Interviewer: How does a small helical protein cover a patch of alanine, leucine and isoleucine while accommodating the charged residues around it? That is the problem posed by this site on a bacterial nitrate reductase delta subunit.

The target sequence is: MSDPGVTEQLRAAAALLLQPPDERTSSILQSASGERLDPGEARQDFYDTFCIPRSGRYIPPYRHVMLGARELRDYWYFPPPRYNGGDGLVSWYETIGFDVSRLNADVLLTGPNRPLDHLGYLLAFLSTVARSTDENSELFELGSTFAEEFLSEWPRRYVSLLSRANSVYLHLVADALNEALDRVNEYFPPQAIKNVEDMQGETSGVVAD

The starting minibinder, 77 residues long, is: SPLSEQEKERIRDAFYEVLEAYADRDDDSDDDELIEAIIELAAALAKGMTREQRIELITIVFDVYIEFSDEYKSRRQ

Structure prediction before any mutation:
């Protein structure tokens, strides 16, 4: 019954990662946060950080890249992105008819060669799963398995990197993302799977938690 | 301390009431009045909140705004 919160938080966090703020959304964010937010600076922070690899401020929002990211004193190394680095998500997205091309995403984040493991896509997918759990309880297990595999540790590292930026906008994104991840852990908890050799009959019906 | 689920629902309902008050208008200039009303309500609520609660408020308001944008697109037939 108590599921609308996670759906909305995931959708909002996904939107912040996928679309630049404009004058209207910047005014809304400023109003709700109590922080001064300049629309032009916020828009530039979005593009430099999420979209433009040569900006000097780029933090690649892709799981396959972030899993290989390493901190070397004051420098973060990001391995080169691979066009097919997110191809393992095709079957997951198809399970519920999730189509990334229907998302409201900036043109720089869309296209046939963009990897499917963008954090915004992962969050939007899980938001869709969360919305559907009332009608299909099997989706709780799908959501928990997905979160454990694709959203375990690296998104908190991403939050940490955003929090280091000298940007009010990126700090708001980081805080919203961090909160959304807390709700994922509550709604789609990771599963501690114990050894089940002595429980062969229950493998299908119970492991959904 | 975070907002309770009851508080979040009441806040969401308040933003939906603002949205509904402007949904029946036929004047395109009403979109600016709707945005201003959303901004004013968000500012009023934020004054009584901690920073953690304001982050939750951002999520609520942004989600309501996303829903408005989807409804607006569907009316542009």
């Amino acid at each position: 019954m108590s599921d609308p919160g996670v759906t909305e938080q995931l959708r909002a966090a996904a939107a912040l990662l996928l679309q630049p703020p404009d004058e209207r959304t910047s005014s809304i964010l400023q109003s709700a946060s109590g922080e001064r937010l300049d629309p032009g600076e916020a828009r530039q922070d979005f593009y430099d950080t999420f979209c433009i690899p040569r900006s000097g401020r780029y933090i690649p929002p892709y799981r396959h890249v972030m899993l290989g990211a390493r901190e070397l004193r004051d420098y973060w190394y990001f391995p080169p992105p691979r066009y097919n680095g997110g191809d393992g998500l095709v079957s997951w997205y198809e399970t519920i008819g999730f189509d990334v091309s229907r998302l409201n995403a900036d043109v720089l984040l869309t296209g046939p060669n963009r990897p499917l493991d963008h954090l915004g896509y992962l969050l939007a997918f899980l938001s869709t799963v969360a919305r559907s759990t009332d009608e299909n309880s099997e989706l709780f297990e799908l959501g928990s398995t997905f979160a454990e595999e694709f959203l375990s540790e690296w998104p908190r590292r991403y939050v940490s990197l955003l929090s280091r930026a000298n940007s009010v906008y990126l700090h708001l994104v980081a805080d919203a993302l961090n909160e959304a991840l807390d709700r994922v852990n509550e709604y789609f908890p990771p599963q501690a799977i114990k050894n089940v050799e002595d429980m062969q009959g229950e493998t299908s019906g119970v492991v959904a938690d | 301390s975070p907002l309770s689920e009851q508080e979040k629902e009441r806040i969401r309902d308040a933003f939906y009431e603002v949205l509904e008050a402007y949904a029946d208008r036929d004047d395109d200039s009403d979109d600016d009045e709707l945005i201003e009303a959303i901004i004013e309500l968000a500012a009023a609520l934020a004054k009584g909140m901690t920073r953690e609660q304001r982050i939750e408020l951002i999520t609520i308001v942004f989600d309501v705004y996303i829903e408005f944008s989807d409804e607006y697109k569907s009316r542009r037939q």

How do the two meet?

Designer: The structures and outcomes here are all computed, so read every effect on binding as a prediction rather than a measurement. The binder's second helix lies along target R24, I28, S31 and A32. Its third helix covers target A12, A15, L16 and L29, with salt bridges to R11, E35 and D175 at the edges. Each trial mutates the best binder so far, the incumbent, and is judged against it.

Interviewer: What does K73A do?

Designer: Predicted binding is essentially unchanged. Binder K73, late in helix 3, only grazes target N104, and alanine makes no lasting contact, so there seems little to lose. Elsewhere, binder R12 gains contact with target E8. The starting design remains the incumbent.

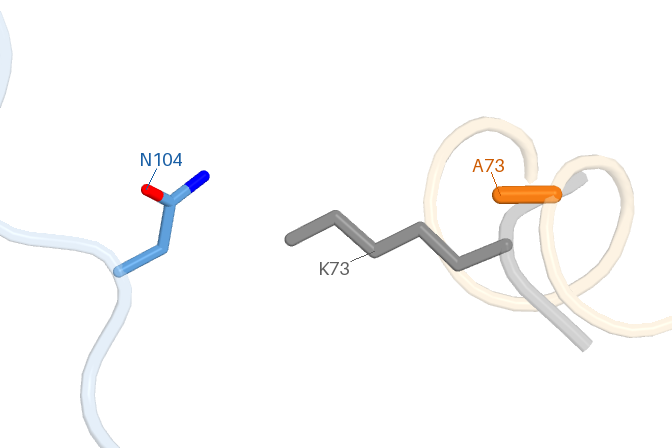
K73A beside target N104, with the old side chain gray, the new one orange and the target blue. Only one of the repeated predictions is pictured each time, with dashes for its possible hydrogen bonds; some don't hold up in repeat predictions, and the text doesn't count them.

Interviewer: And A43S+T59K?

Designer: The pair is predicted to impair binding severely and is dropped. Binder A43 on helix 2 just brushes target S31, while T59 on helix 3 rests against target Q9 and A12. The variant cannot be placed reliably. A long, charged lysine may not fit where threonine sits, but the two mutations are not tested separately.

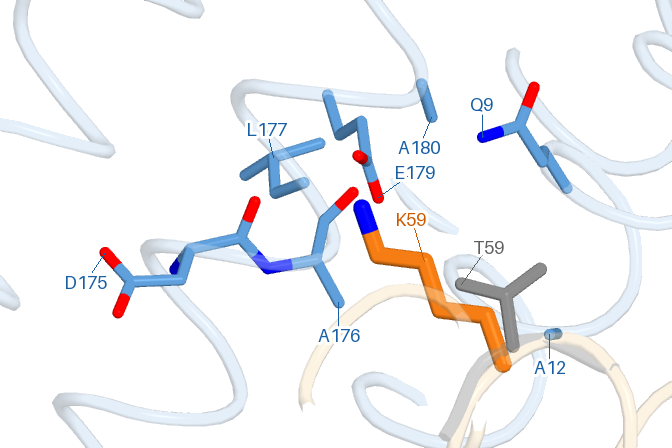
T59K laid onto the earlier pose, near target Q9, A12, A176 and E179.

Interviewer: What happens with Y65S?

Designer: Predicted binding is reduced, so tyrosine stays. On helix 3, Y65 covers target T25 and I28, and with serine no dependable complex emerges. Serine keeps a hydroxyl but lacks the ring's reach and broad nonpolar face, which are probably what this surface needs.

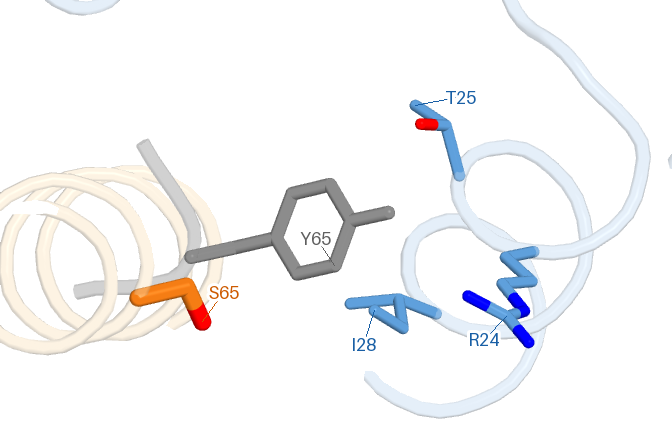
Y65S with target R24, T25 and I28.

Interviewer: How does I55V+E56D fare?

Designer: It leaves predicted binding about the same and is not kept. Both helix 3 side chains shorten without changing character. Valine still lies against target D175 and E179, and aspartate still puts a negative charge near that same E179. Binder I38 loses its contact with target I28 at no evident cost.

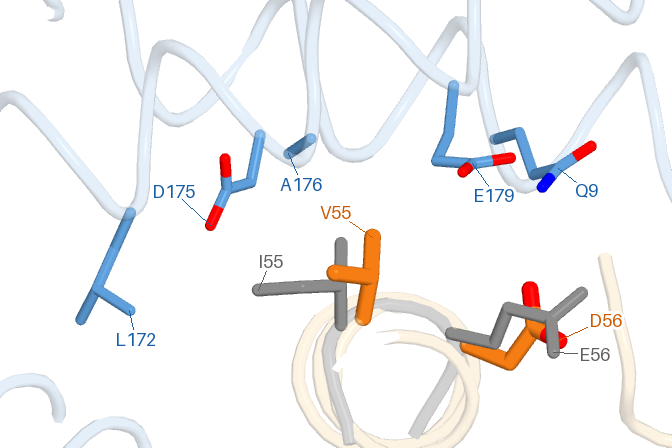
I55V+E56D with target Q9, L172, D175, A176 and E179.

Interviewer: What about F62Y?

Designer: This mutation is predicted to improve binding. Binder F62 sits midway along helix 3, against target A12, A15, L16, T25 and L29. Tyrosine holds those contacts except for A12, so the aromatic packing largely survives. Its hydroxyl might suit the polar edge of the patch, but no new hydrogen bond appears, and the contacts do not explain the gain. The Y62 design becomes the incumbent.

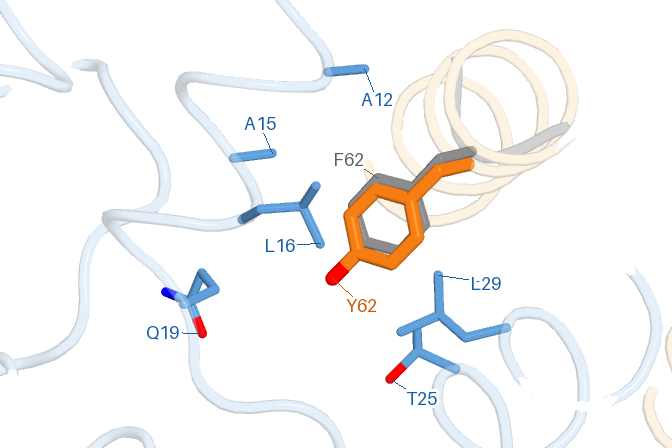
F62Y among target A12, A15, L16, Q19, T25 and L29.

Interviewer: Where does I58R lead?

Designer: The variant is expected to be a much weaker binder. I58, on helix 3, nestles against target A32, S33 and L172, whereas the arginine version finds no convincing position. Burying a large charged group in mostly nonpolar surroundings is the likely difficulty. Isoleucine stays.

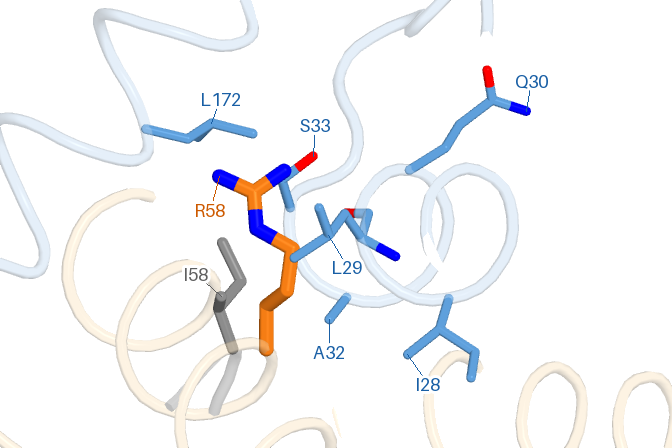
I58R laid onto the earlier pose, near target L29, A32, S33 and L172.

Interviewer: And R54Q?

Designer: Predicted binding is far weaker, and the incumbent stands. Binder R54, early in helix 3, leans on target S33, and in the starting design it also hydrogen bonds to that residue's backbone. With glutamine, the binder's placement becomes uncertain. Glutamine can donate hydrogen bonds too, so arginine's length or charge probably matters here.

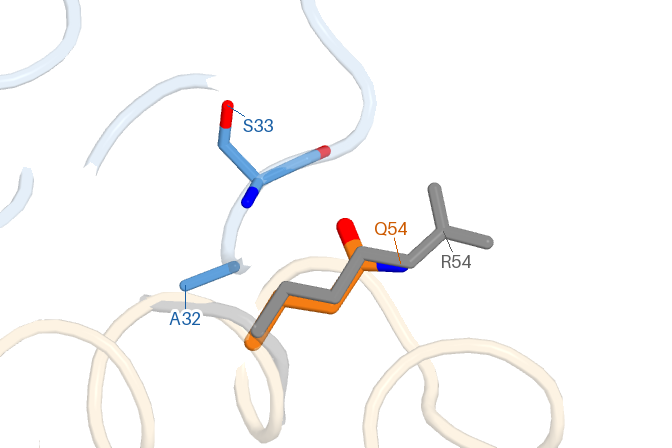
R54Q beside target A32 and S33.

Interviewer: What comes of I38L+R51D?

Designer: Together they are predicted to weaken binding greatly, so neither is kept. Binder I38 on helix 2 touches target I28, and R51 on helix 3 forms salt bridges with target E35 and D175. The variant gives no trustworthy complex. Aspartate would turn that attraction into repulsion, which is a plausible cause, although leucine's different shape could contribute.

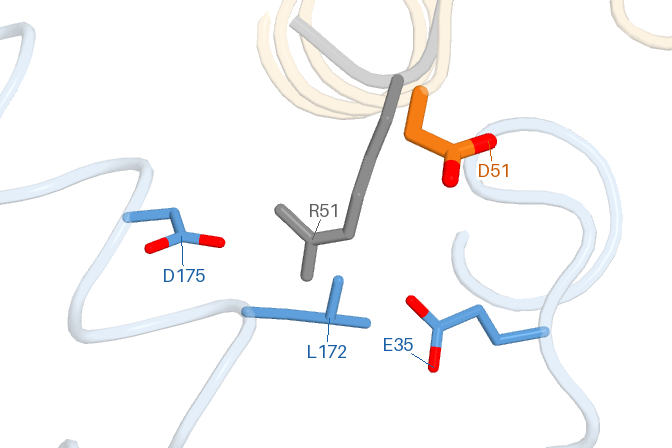
R51D laid onto the earlier pose, near target E35, L172 and D175.

Interviewer: How about Y62F+D70Q?

Designer: This combination is predicted to impair binding. Phenylalanine touches the same target residues as tyrosine, while further along helix 3, glutamine loses the hydrogen bond from D70 to target N104. Binder E5 gains a salt bridge to target R183, and binder I39 a contact with target S31, without making up the difference. Undoing F62Y could account for the decline, so the cost of D70Q is unclear. Y62 and D70 stay.

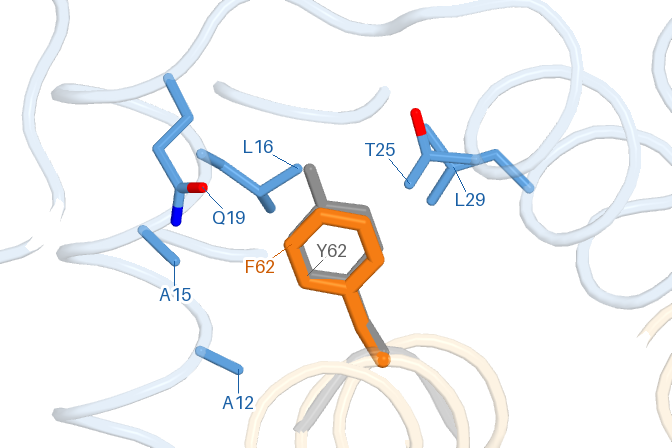
Y62F among target A12, A15, L16, Q19, T25 and L29.

Interviewer: What does the trial of K8I+I35V show?

Designer: Predicted binding is much stronger, and both mutations enter the incumbent. Binder K8, on helix 1, holds a positive charge near target R183. Isoleucine removes that charge and makes no steady contact of its own. On helix 2, valine rests against target R24 as I35 does. Relief of repulsion is a reasonable inference, but the smaller valine may also fit better, and neither can take the credit alone.

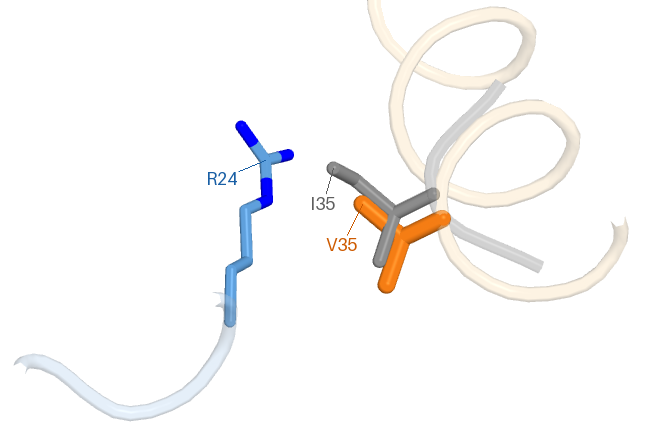
I35V beside target R24.

Interviewer: And V18I?

Designer: It is expected to be a weaker binder and is set aside. Neither side chain at this helix 1 position keeps contact with the target, so the interface offers no explanation. The extra methylene might disturb the binder's own packing.

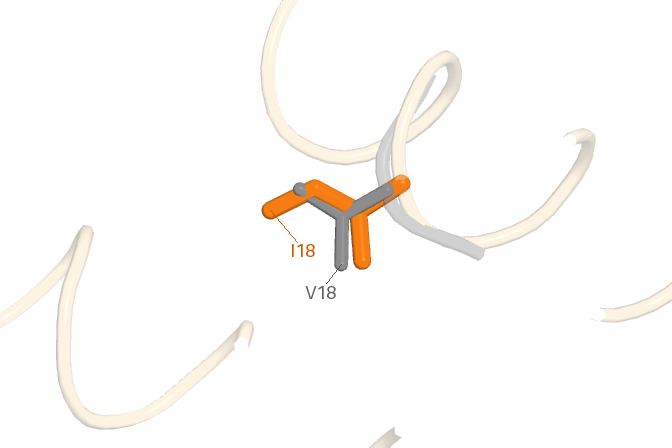
V18I, with no target residue close enough to draw.

Interviewer: What is the effect of I58M?

Designer: Methionine is predicted to strengthen binding and is carried forward. In the incumbent, I58 touches target A32 and S33, while M58 reaches target L29, A32 and L172. A flexible, unbranched side chain may settle better between those leucines while staying nonpolar. The surroundings shift too: binder T59 trades target Q9 for A176, binder Y62 gains target A12, and binder I39 and A43 lose backbone hydrogen bonds to target S31.

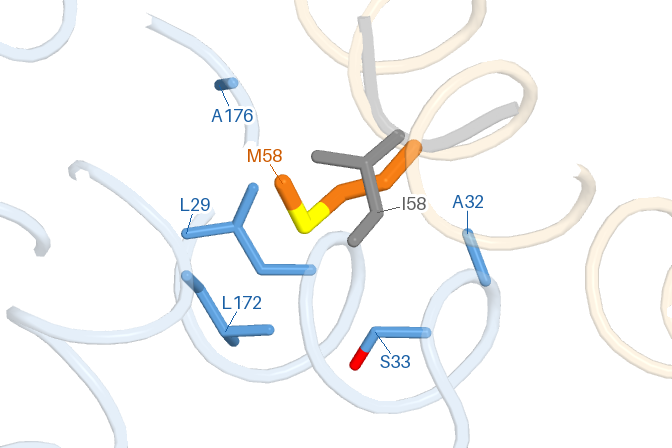
I58M with target L29, A32, S33, L172 and A176.

Interviewer: How does E9D+Y62H compare?

Designer: Predicted binding is sharply reduced, so the incumbent holds. Binder E9 on helix 1 scarcely reaches target P4, whereas Y62 covers target A12, A15, L16, T25 and L29. The variant has no well-defined placement. I suspect the smaller, more polar histidine covers that patch poorly, though this trial does not isolate it.

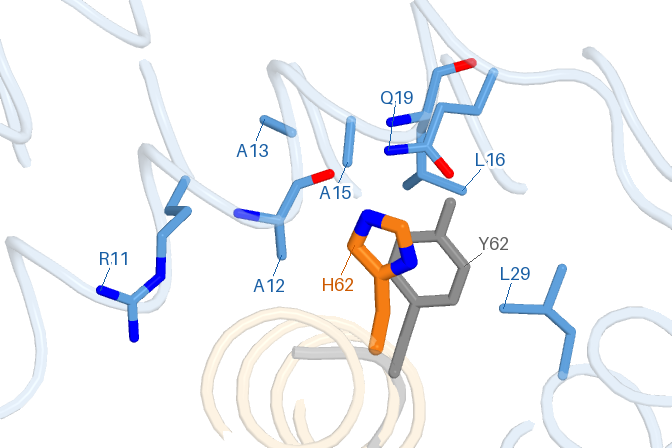
Y62H laid onto the earlier pose, near target A12, A15, L16 and L29.

Interviewer: What about M58R?

Designer: It is predicted to weaken binding drastically, and methionine stays. The binder adopts a different pose, with R58 against target G56 and Y75 instead of L29, A32 and L172. As with I58R, the original site appears unable to accommodate the charge, even on a long, flexible side chain.

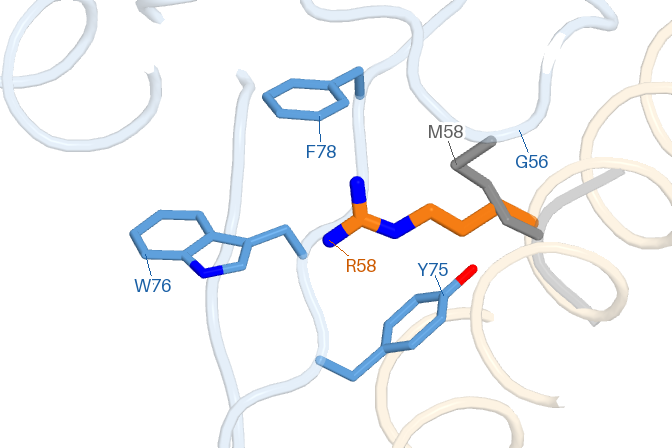
M58R with the old binder laid onto the new pose, near target G56, Y75, W76 and F78.

Interviewer: And I66L?

Designer: Predicted binding is about level, so the mutation is not adopted. On helix 3, I66 skims target Q19 and T25, and leucine skims target A15 and Q19. Binder E9 gains contact with target P4, while binder E67 loses its packing against target R11. Either isomer seems acceptable at so lightly engaged a position.

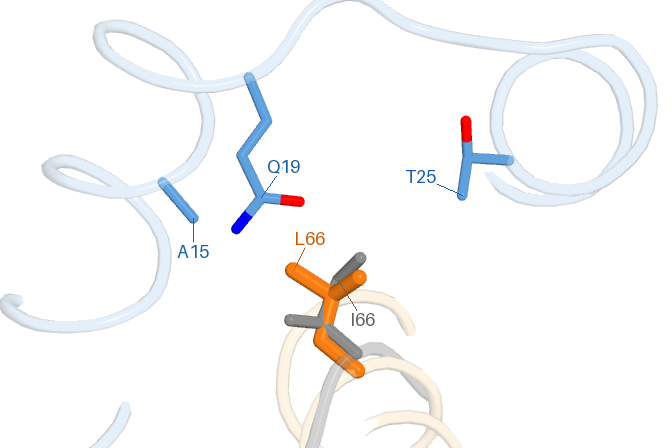
I66L with target A15, Q19 and T25.

Interviewer: What does E9R do?

Designer: It makes no clear difference to predicted binding, and E9 stays. The faint contact with target P4 disappears, and arginine finds no steady partner. This tolerance of charge reversal adds to the suspicion that histidine is the problem in E9D+Y62H.

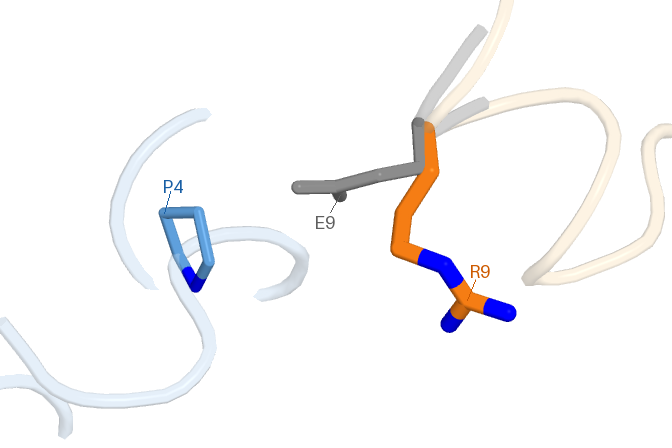
E9R near target P4.

Interviewer: How does D31E fare?

Designer: Predicted binding is again effectively unchanged, and the incumbent is retained. Binder D31 on helix 2 hardly meets target R24, while the longer glutamate lies against it and forms a salt bridge. The bridge may add little because water competes for exposed charges and binder D32 already pairs with that arginine.

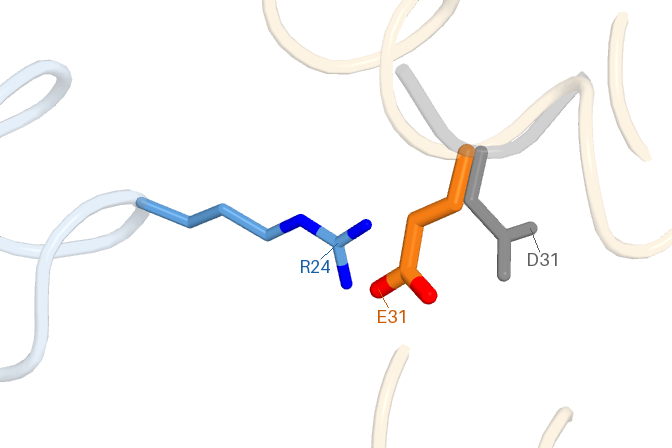
D31E beside target R24.

Interviewer: Which design comes out best overall?

Designer: The one carrying K8I+I35V+I58M+F62Y. It is expected to be a much stronger binder than the starting design, and its interface is predicted with confidence.

Its sequence is: SPLSEQEIERIRDAFYEVLEAYADRDDDSDDDELVEAIIELAAALAKGMTREQRIELMTIVYDVYIEFSDEYKSRRQ

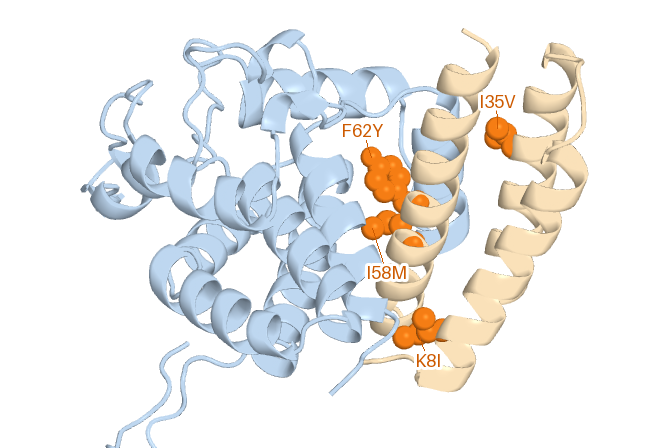
The final complex, with the target pale blue, the binder pale orange and the side chains changed from the start as orange spheres.

Interviewer: So what does this target want from a binder?

Designer: The predictions favor a largely nonpolar center on helix 3. That means methionine at binder position 58 to reach target L29 and L172, tyrosine ahead of phenylalanine at 62 to cover target A15 and L16, and a large ring like Y65 over target T25 and I28. Helix 2 adds nonpolar contacts alongside, through V35, I38, I39 and A42.

Around that center, they favor keeping binder R54 against target S33 and, less certainly, R51 by target E35 and D175 and a compact residue at binder position 59. An uncharged residue at 8 is favored together with valine at 35. Binder positions 9, 31, 55, 56, 66 and 73 tolerate the substitutions tried.

They argue against arginine at 58, serine at 65, glutamine at 54 and, away from the interface, isoleucine at 18. Aspartate at 51, lysine at 59 and histidine at 62 also look unfavorable, though that evidence comes only from paired mutations.